Antibody Fv mutations against bacterial ribosomal protein bS6

The target is small ribosomal subunit protein bS6: MPLYEHVMIARQDLSNTQAEGLIEHFGTVLSDNGGKLVDHEYWGVKTMAYKINKNRKGHYAFLRSDAPAPAVHEMERLMRLHDDVMRVLTIKVDEHAELPSVQMQKREERGDRRERR

The starting Fv, numbered sequentially along each chain: VH: QVQLVQSGGGVVQPRRSLRLSCAASGFTFSDYAMHWVRQAPGKGLEWVAVIYFVTGKKYYADSVKGRFTVSRDNSKNTLYLQMNSLRAEDTSVYYCARLGISLDSESGTLIYKMTWGQGTLVTVSS VL: QPVLTQPPSASGSPGQRVTISCSGSSSVYFDDSGNWYQQLPGTAPKLLIYSASNRASGVPDRFSGSKSGTSASLAISGLQSEDEAVYYCAASDRSLFVARVFGGGTKLTVL

Co-folded model of the target and the binder:
């Protein structure tokens, strides 16, 4: 099946528990619609490059999927409709990168990481 | 066809321990959160615990926190509930369950469907 | 923890219509997540209604569901003796999106 990588950005006013619950929710949607959520990284609350609905920050989740295009399109549609999801970005890839990502490996050491976004 | 087959129940004295098992088949077990729900005699359904599949997080009802532990073995397609420090009020039929969230393409809505095991009676009495 | 409240009992005569209410706290939502279950004695619950108003496969059309805000209703028309069961509402809330909240159940007696 095709491979995808996703970034989901959720409202900053959610708790970490709620943000992780959204990841679980959309992973379940993917599983039940013919796809597989292969892996994830929860990046925490990060500053966005621009405001969305007066928010400058959001909960960033990196998701890796192995799923048919219809299942991915449906998950994206549901994410866009969800009151707590501000943005989703999806890229089709030839292979998934290894985890942990470079982002996670350097997370605590990169105080200026937000400035590059 | 999703099937959940439970085992491990019985009669046990207060403050003792018991482990419940739930063997899954008919779906990719590692791709779903798994739940425990219980029903005391003559009472309603009470959600007990969930173990997530994406994040691996575990959450519990307040009535069982610190005493019960949910776990899973994906290589055996088996869900467990370790019940420690058992009390009389823990007497219930325990159900394992899988939550599915599928799209109804005709209505454009989601189908939330809990699929249940057959239930396992746990009786805590002195 | 969020709460779903149902009447503990309901009754009706054969052929009549019965409604069972379910009201939730403000964080509960039924639109996409609302279920109704039927439970016969000694068995696991069976799904009747999903997304608050859609019948599950094989459920007779005399079962219907509706919603308003954080409340839901199950209606059973043309009541039959085999409808005697306990009925549960269930839904999700924002605190644990995949965890389910259940009502206390309504025991329906067919007179």
């Amino acid at each position: 099946m095709p491979l995808y990588e996703h970034v989901m950005i959720a409202r900053q006013d959610l708790s970490n528990t709620q943000a992780e619950g959204l990841i679980e929710h959309f992973g379940t949607v993917l599983s039940d619609n013919g796809g597989k959520l292969v892996d994830h990284e929860y990046w925490g609350v990060k500053t966005m490059a621009y405001k969305i609905n007066k928010n400058r920050k959001g909960h960033y989740a990196f998701l890796r999927s192995d799923a048919p295009a219809p299942a991915v399109h449906e998950m994206e549609r549901l994410m866009r409709l969800h009151d707590d999801v501000m943005r989703v970005l999806t890229i089709k890839v030839d292979e998934h990168a290894e985890l942990p990502s470079v982002q996670m490996q350097k997370r605590e050491e990169r105080g200026d990481r937000r400035e590059r976004r | 066809q999703v099937q959940l087959v439970q085992s491990g129940g019985g009669v046990v004295q207060p403050r003792r321990s018991l482990r419940l098992s739930c063997a899954a088949s008919g779906f990719t077990f590692s791709d779903y959160a798994m739940h425990w729900v219980r029903q005391a005699p003559g009472k309603g359904l009470e959600w007990v615990a969930v173990i997530y599949f994406v994040t691996g997080k575990k959450y519990y009802a307040d009535s069982v926190k610190g005493r019960f532990t949910v776990s899973r073995d994906n290589s055996k397609n088996t869900l467990y509930l370790q019940m420690n420090s058992l009390r009389a009020e823990d007497t219930s039929v325990y159900y394992c369950a899988r939550l599915g969230i599928s799209l109804d393409s005709e209505s454009g809505t989601l189908i939330y469907k809990m699929t249940w095991g057959q239930g396992t009676l746990v009786t805590v009495s002195s | 923890q969020p709460v779903l409240t149902q009447p503990p009992s309901a009754s009706g005569s054969p052929g009549q219509r019965v409604t069972i209410s379910c009201s939730g706290s403000s964080s509960v939502y039924f639109d996409d997540s609302g279920n109704w279950y039927q439970q016969l004695p000694g068995t696991a619950p069976k799904l009747l209604i999903y997304s608050a108003s859609n019948r599950a496969s094989g459920v007779p059309d005399r079962f219907s569901g509706s919603k308003s805000g954080t409340s839901a209703s199950l209606a059973i028309s043309g009541l039959q003796s085999e409808d005697e069961a306990v009925y549960y509402c269930a839904a999700s809330d924002r605190s644990l999106f995949v965890a389910r909240v259940f009502g206390g159940g309504t025991k329906l007696t067919v007179l």

All structures and binding effects here are model predictions, so experiments might show something different.

1. Heavy V54Q changes a CDR-H2 valine that packs against target Ile23, Glu24, Leu37 and His40. The mutation is predicted to improve binding, and this becomes the working design. Gln54 keeps the backbone hydrogen bond to Glu24 and adds hydrogen bonds to His40 and the Leu37 backbone. A longer, polar side chain probably suits this target strand, outweighing the lost packing on Ile23 and Glu24.

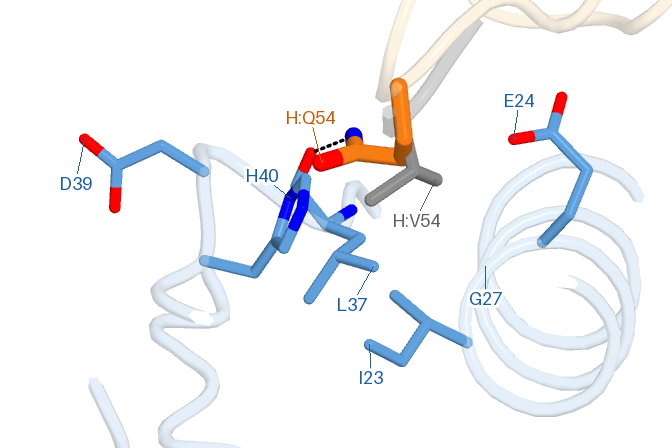
Heavy V54Q beside target Glu24, Leu37 and His40, with the old side chain gray, the new one orange and target residues blue. Here and below, any dashes link polar atoms that lie close in one sampled model; the text goes by what most predictions agree on, which may be fewer bonds.

2. Heavy I101L comes with light F97D. In CDR-H3, Ile101 rests on target His25, Thr28 and Val29, while Phe97 in CDR-L3 covers target Gln18, Gly21, Leu22 and His82. The pair is predicted to impair binding severely. No reliable bound structure emerges. Replacing a ring with a charge near Leu22 looks costly, but the reshaped heavy side chain could also matter.

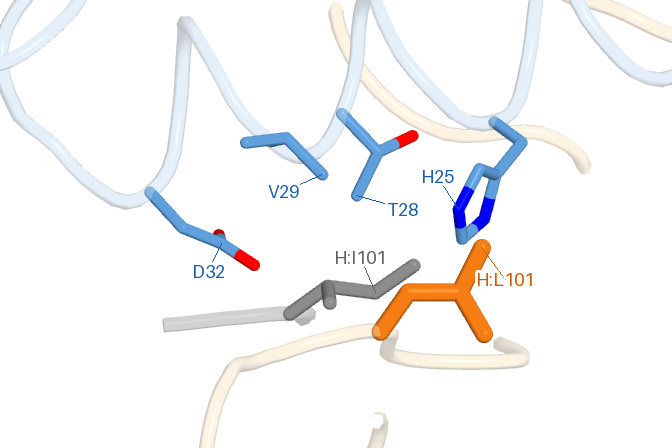
Heavy I101L with target His25, Thr28, Val29 and Asp32.

3. Light Y29T and L96W alter a CDR-L1 tyrosine with no stable target contact and a CDR-L3 leucine that grazes target Thr17 and Gly21. Together they are predicted to impair binding greatly. The Fv cannot be placed with confidence. Tryptophan may be too bulky here, though the old contacts explain little.

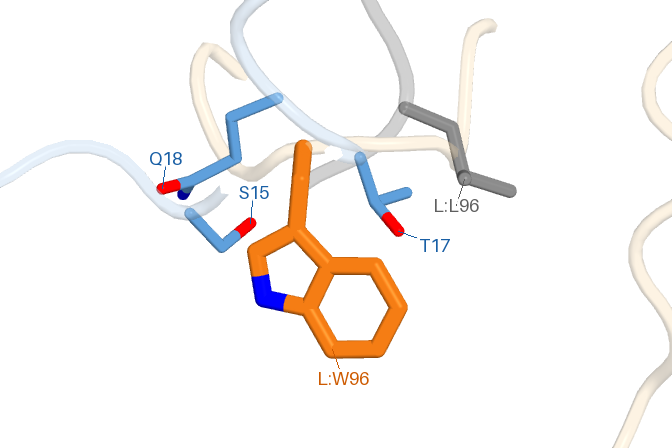
Light L96W near target Ser15, Thr17 and Gln18.

4. Heavy L103I changes a CDR-H3 leucine that touches target Glu74 and hydrogen-bonds through its backbone to target Asn33. This mutant is predicted to improve binding and takes over as the working design. Ile103 retains both interactions and also packs on Asn33 and Leu78. Branching closer to the backbone seems to fit better between the two target helices.

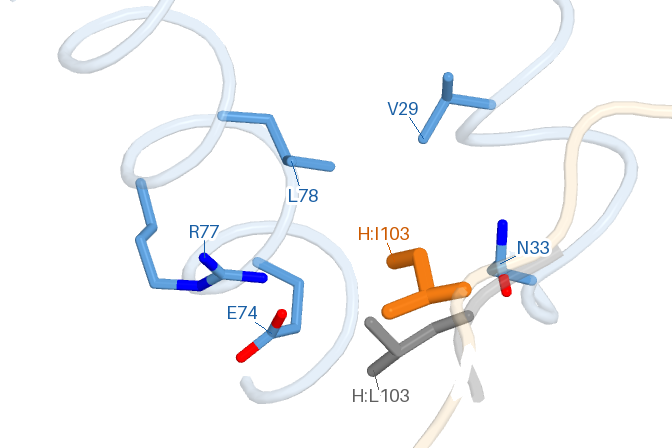
Heavy L103I among target Asn33, Glu74 and Leu78.

5. Heavy Y52R replaces a CDR-H2 ring lying against target Gly21 and Glu24. Arginine is predicted to impair binding sharply. It touches Glu24 without forming a salt bridge and leaves Gly21, while heavy Ala33 loses Glu24 and heavy Phe53 loses target Thr28. Glycine leaves a flat spot on a helix, which a ring probably covers better than a flexible chain.

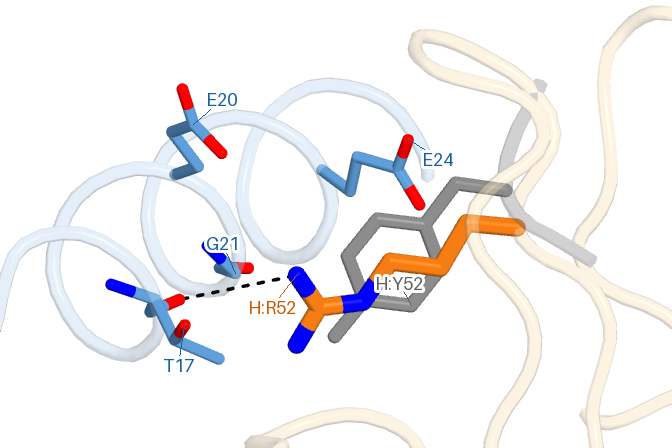
Heavy Y52R facing target Glu20, Gly21 and Glu24.

6. Heavy Y52Q and F53S change that tyrosine and its neighbor, which packs on target Glu24, Gly27 and Thr28. The double mutant is predicted to impair binding drastically. Its position on the target is uncertain. Losing both rings probably removes too much of the surface that meets the helix, though their separate costs are unknown.

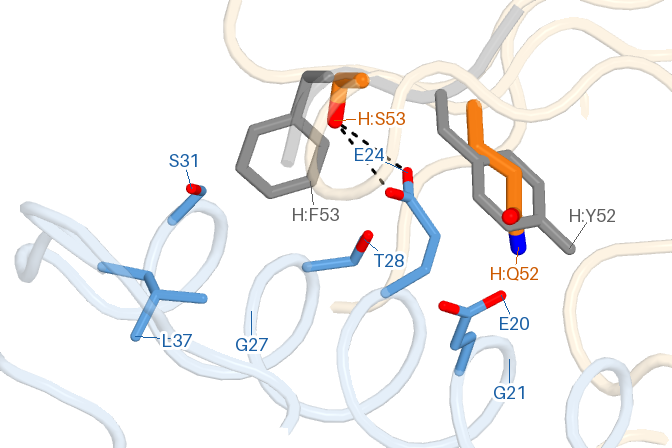
Heavy Y52Q and F53S along target Gly21, Glu24, Gly27 and Thr28.

7. Light Y29D returns to the CDR-L1 tyrosine, which in the current working design touches target His82. The change is predicted to impair binding. Asp29 makes no lasting contact, probably because it is too short, and its charge may be unwelcome near target Asp84.

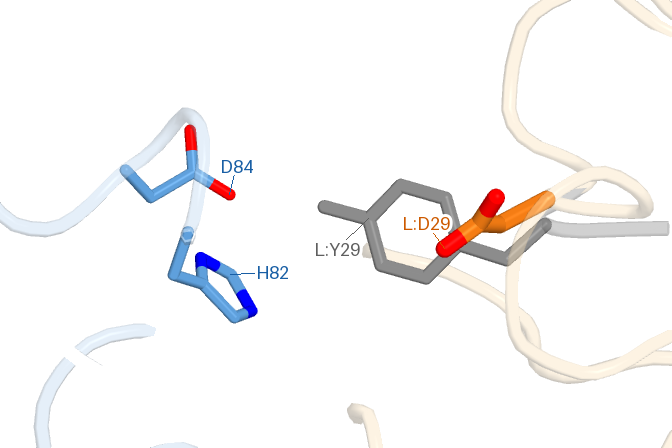
Light Y29D near target His82 and Asp84.

8. Heavy L110V shortens a CDR-H3 side chain resting on target Leu78. This, too, is predicted to impair binding. Valine still reaches Leu78, but heavy Ile103 loses its packing and hydrogen bond with target Asn33. Leucine's extra length may help hold the loop in position.

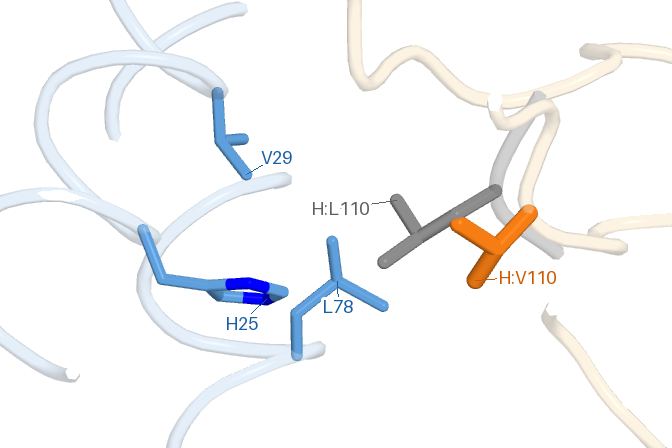
Heavy L110V with target His25, Val29 and Leu78.

9. Heavy G100L adds a side chain to a CDR-H3 glycine that only brushes target Thr28 and Asp32. Leucine is predicted to impair binding severely. No dependable complex results. There may be no room for a side chain, or the loop may need a backbone conformation that favors glycine.

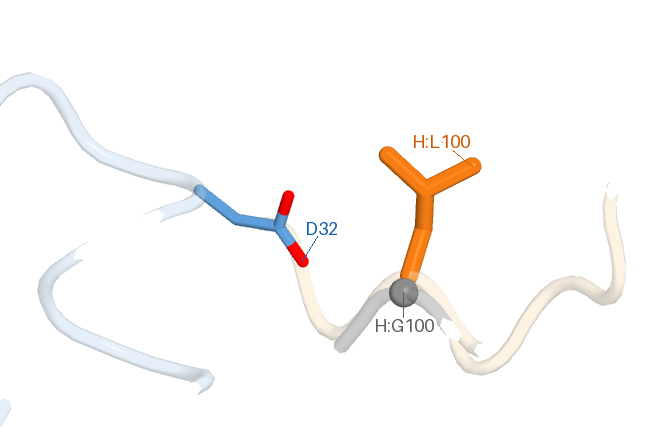
Heavy G100L beside target Asp32.

10. Heavy G100N changes the same glycine, while light F97E removes the ring over target Gln18, Gly21, Leu22 and His82. The combination is predicted to impair binding greatly. Again the binding mode is unresolved. Crowding at heavy 100 and an acid near target Asp84 are both plausible causes, and this mutant cannot separate them.

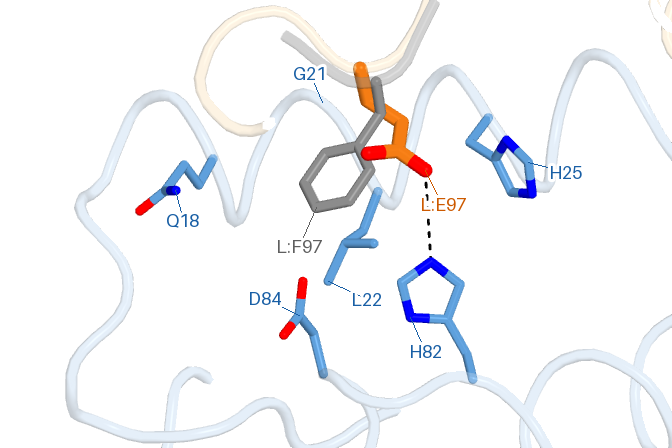
Light F97E among target Gln18, Leu22, His82 and Asp84.

11. Heavy Y52M puts a flexible, nonpolar chain in place of the ring on target Gly21 and Glu24. Methionine is predicted to impair binding, though less than arginine. It keeps Glu24 but loses Gly21, and light Phe97 and Val98 slip off target Gln18 and His25, respectively. New hydrogen bonds from heavy Thr55 to Glu24 may soften the loss.

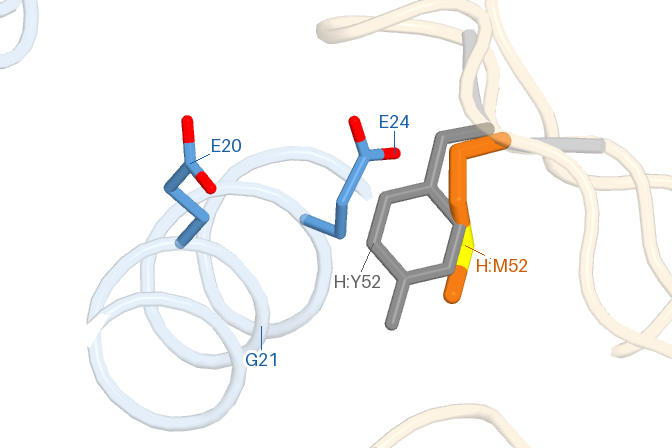
Heavy Y52M facing target Glu20, Gly21 and Glu24.

12. Heavy Y52L tries a branched side chain at the same Gly21 and Glu24 contact. It is predicted to impair binding by a wide margin. Leu52 touches only Glu24, while heavy Ala33 loses that residue and light Val98 loses target His25. Every single replacement gives up Gly21, suggesting that the ring's shape and reach matter more than hydrophobicity alone.

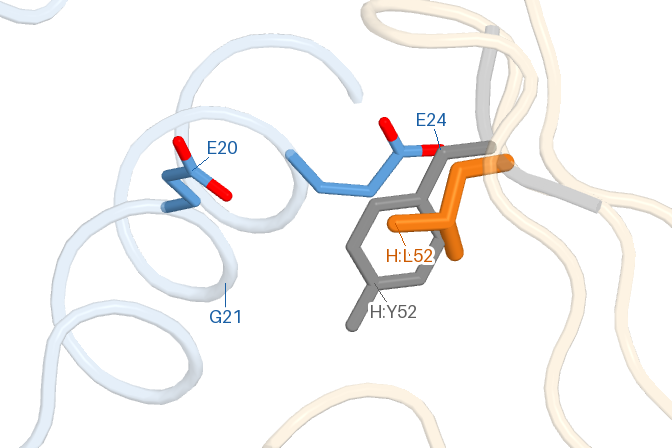
Heavy Y52L next to target Glu20, Gly21 and Glu24.

13. Heavy E106K reverses a CDR-H3 charge with no steady target partner, and light F97Y adds a hydroxyl to the ring on target Gln18, Gly21, Leu22 and His82. The two are predicted to improve binding, and both enter the working design. Tyr97 preserves that packing and gains a hydrogen bond to target Asp84, while Lys106 remains unpaired. The new bond is an appealing explanation, but longer-range electrostatics could contribute, and neither mutation is tested alone.

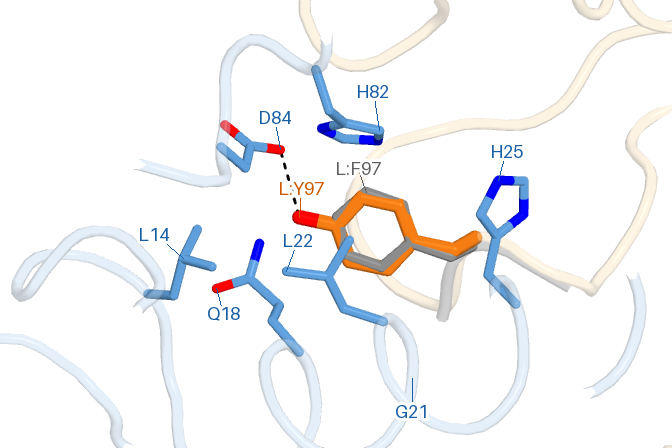
Light F97Y with target Gln18, Leu22, His82 and Asp84.

14. Heavy Y112I replaces a CDR-H3 tyrosine that now just skims target His25. Isoleucine is predicted to impair binding. It has no consistent target contact. So faint an interaction hardly explains the result, and the ring may also support the loop.

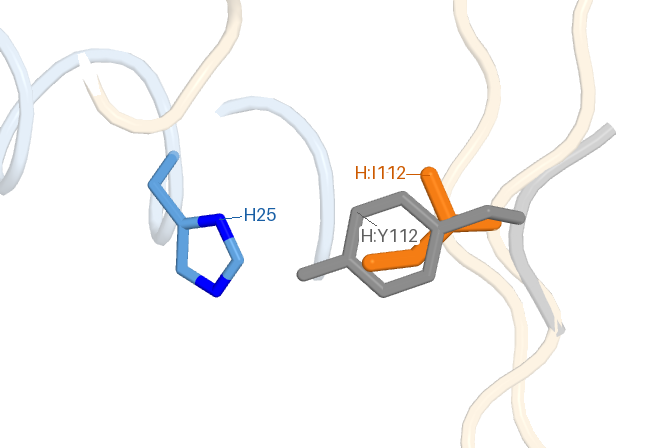
Heavy Y112I near target His25.

15. Light A56P alters a CDR-L2 residue with no regular target contact. Proline is predicted to leave binding about the same, and the working design keeps alanine. Pro56 also stays clear of the target, which probably explains the indifference.

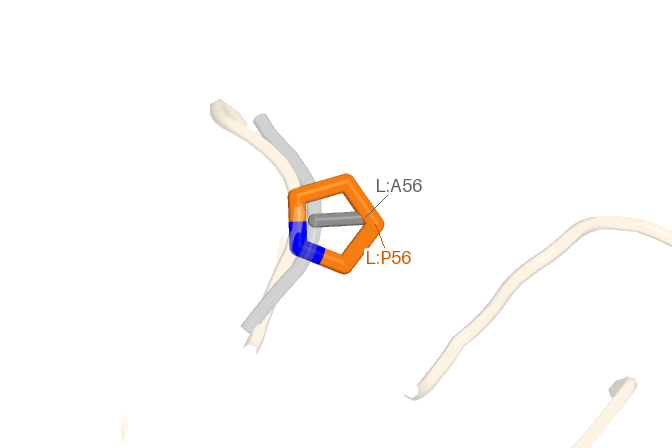
Light A56P, with no target residue close enough to draw.

16. Heavy F53D puts an acid in place of the ring on target Glu24, Gly27 and Thr28. This mutant is predicted to impair binding sharply. Asp53 retains the backbone hydrogen bond to Glu24 but loses the packing and brings two negative charges together. Hydrogen bonds from heavy Tyr32, Gln54 and Ser102 to target Ser31, His40 and Asp32, respectively, also disappear. Repulsion and lost surface coverage probably both contribute.

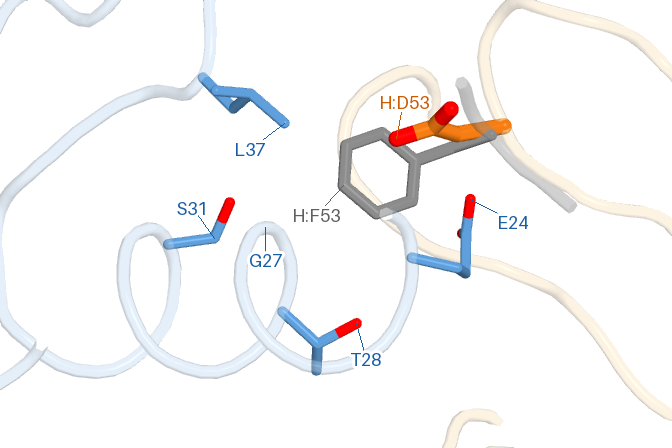
Heavy F53D beside target Glu24, Gly27 and Thr28.

The best design is mutant 13, which carries heavy V54Q, L103I and E106K plus light F97Y and is predicted to bind far better than the starting Fv: VH: QVQLVQSGGGVVQPRRSLRLSCAASGFTFSDYAMHWVRQAPGKGLEWVAVIYFQTGKKYYADSVKGRFTVSRDNSKNTLYLQMNSLRAEDTSVYYCARLGISIDSKSGTLIYKMTWGQGTLVTVSS VL: QPVLTQPPSASGSPGQRVTISCSGSSSVYFDDSGNWYQQLPGTAPKLLIYSASNRASGVPDRFSGSKSGTSASLAISGLQSEDEAVYYCAASDRSLYVARVFGGGTKLTVL

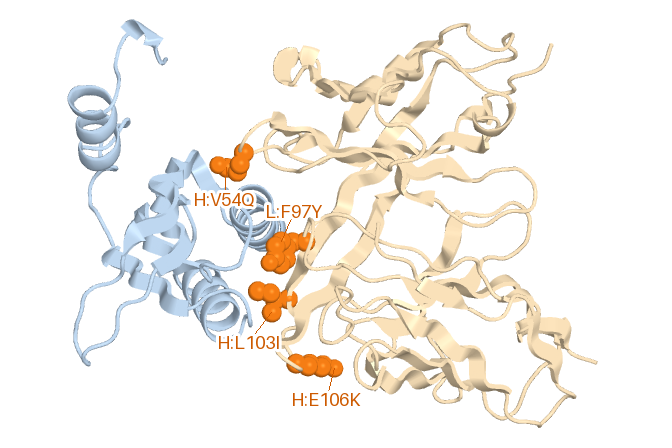
The final complex, with the target pale blue, the Fv pale orange and the changed side chains as orange spheres.

For this target, the predictions favor broad coverage of its helix from Thr17 to Asn33. That means aromatic rings at heavy 52 and 53 over target Gly21 and Gly27, and a ring at light 97 against target Leu22 and His82, where tyrosine can also reach Asp84. In CDR-H3, they favor glycine at heavy 100, isoleucine at 103 and leucine at 110, with Ile101 retained on target His25, Thr28 and Val29.

Polar contacts surround this packing. Glutamine is preferred to valine at heavy 54, where it hydrogen-bonds to the target strand. The final model also has salt bridges from heavy Asp31, Lys57 and Arg98 to target Lys36, Glu20 and Asp32, respectively, and from light Arg94 to target Asp84, though none is tested by mutation.

The predictions argue against nonaromatic replacements for those rings, added bulk at heavy 100, and acids near target Glu24 or Asp84. They also favor keeping light Tyr29 and heavy Tyr112, whose modest contacts understate their predicted contribution to binding.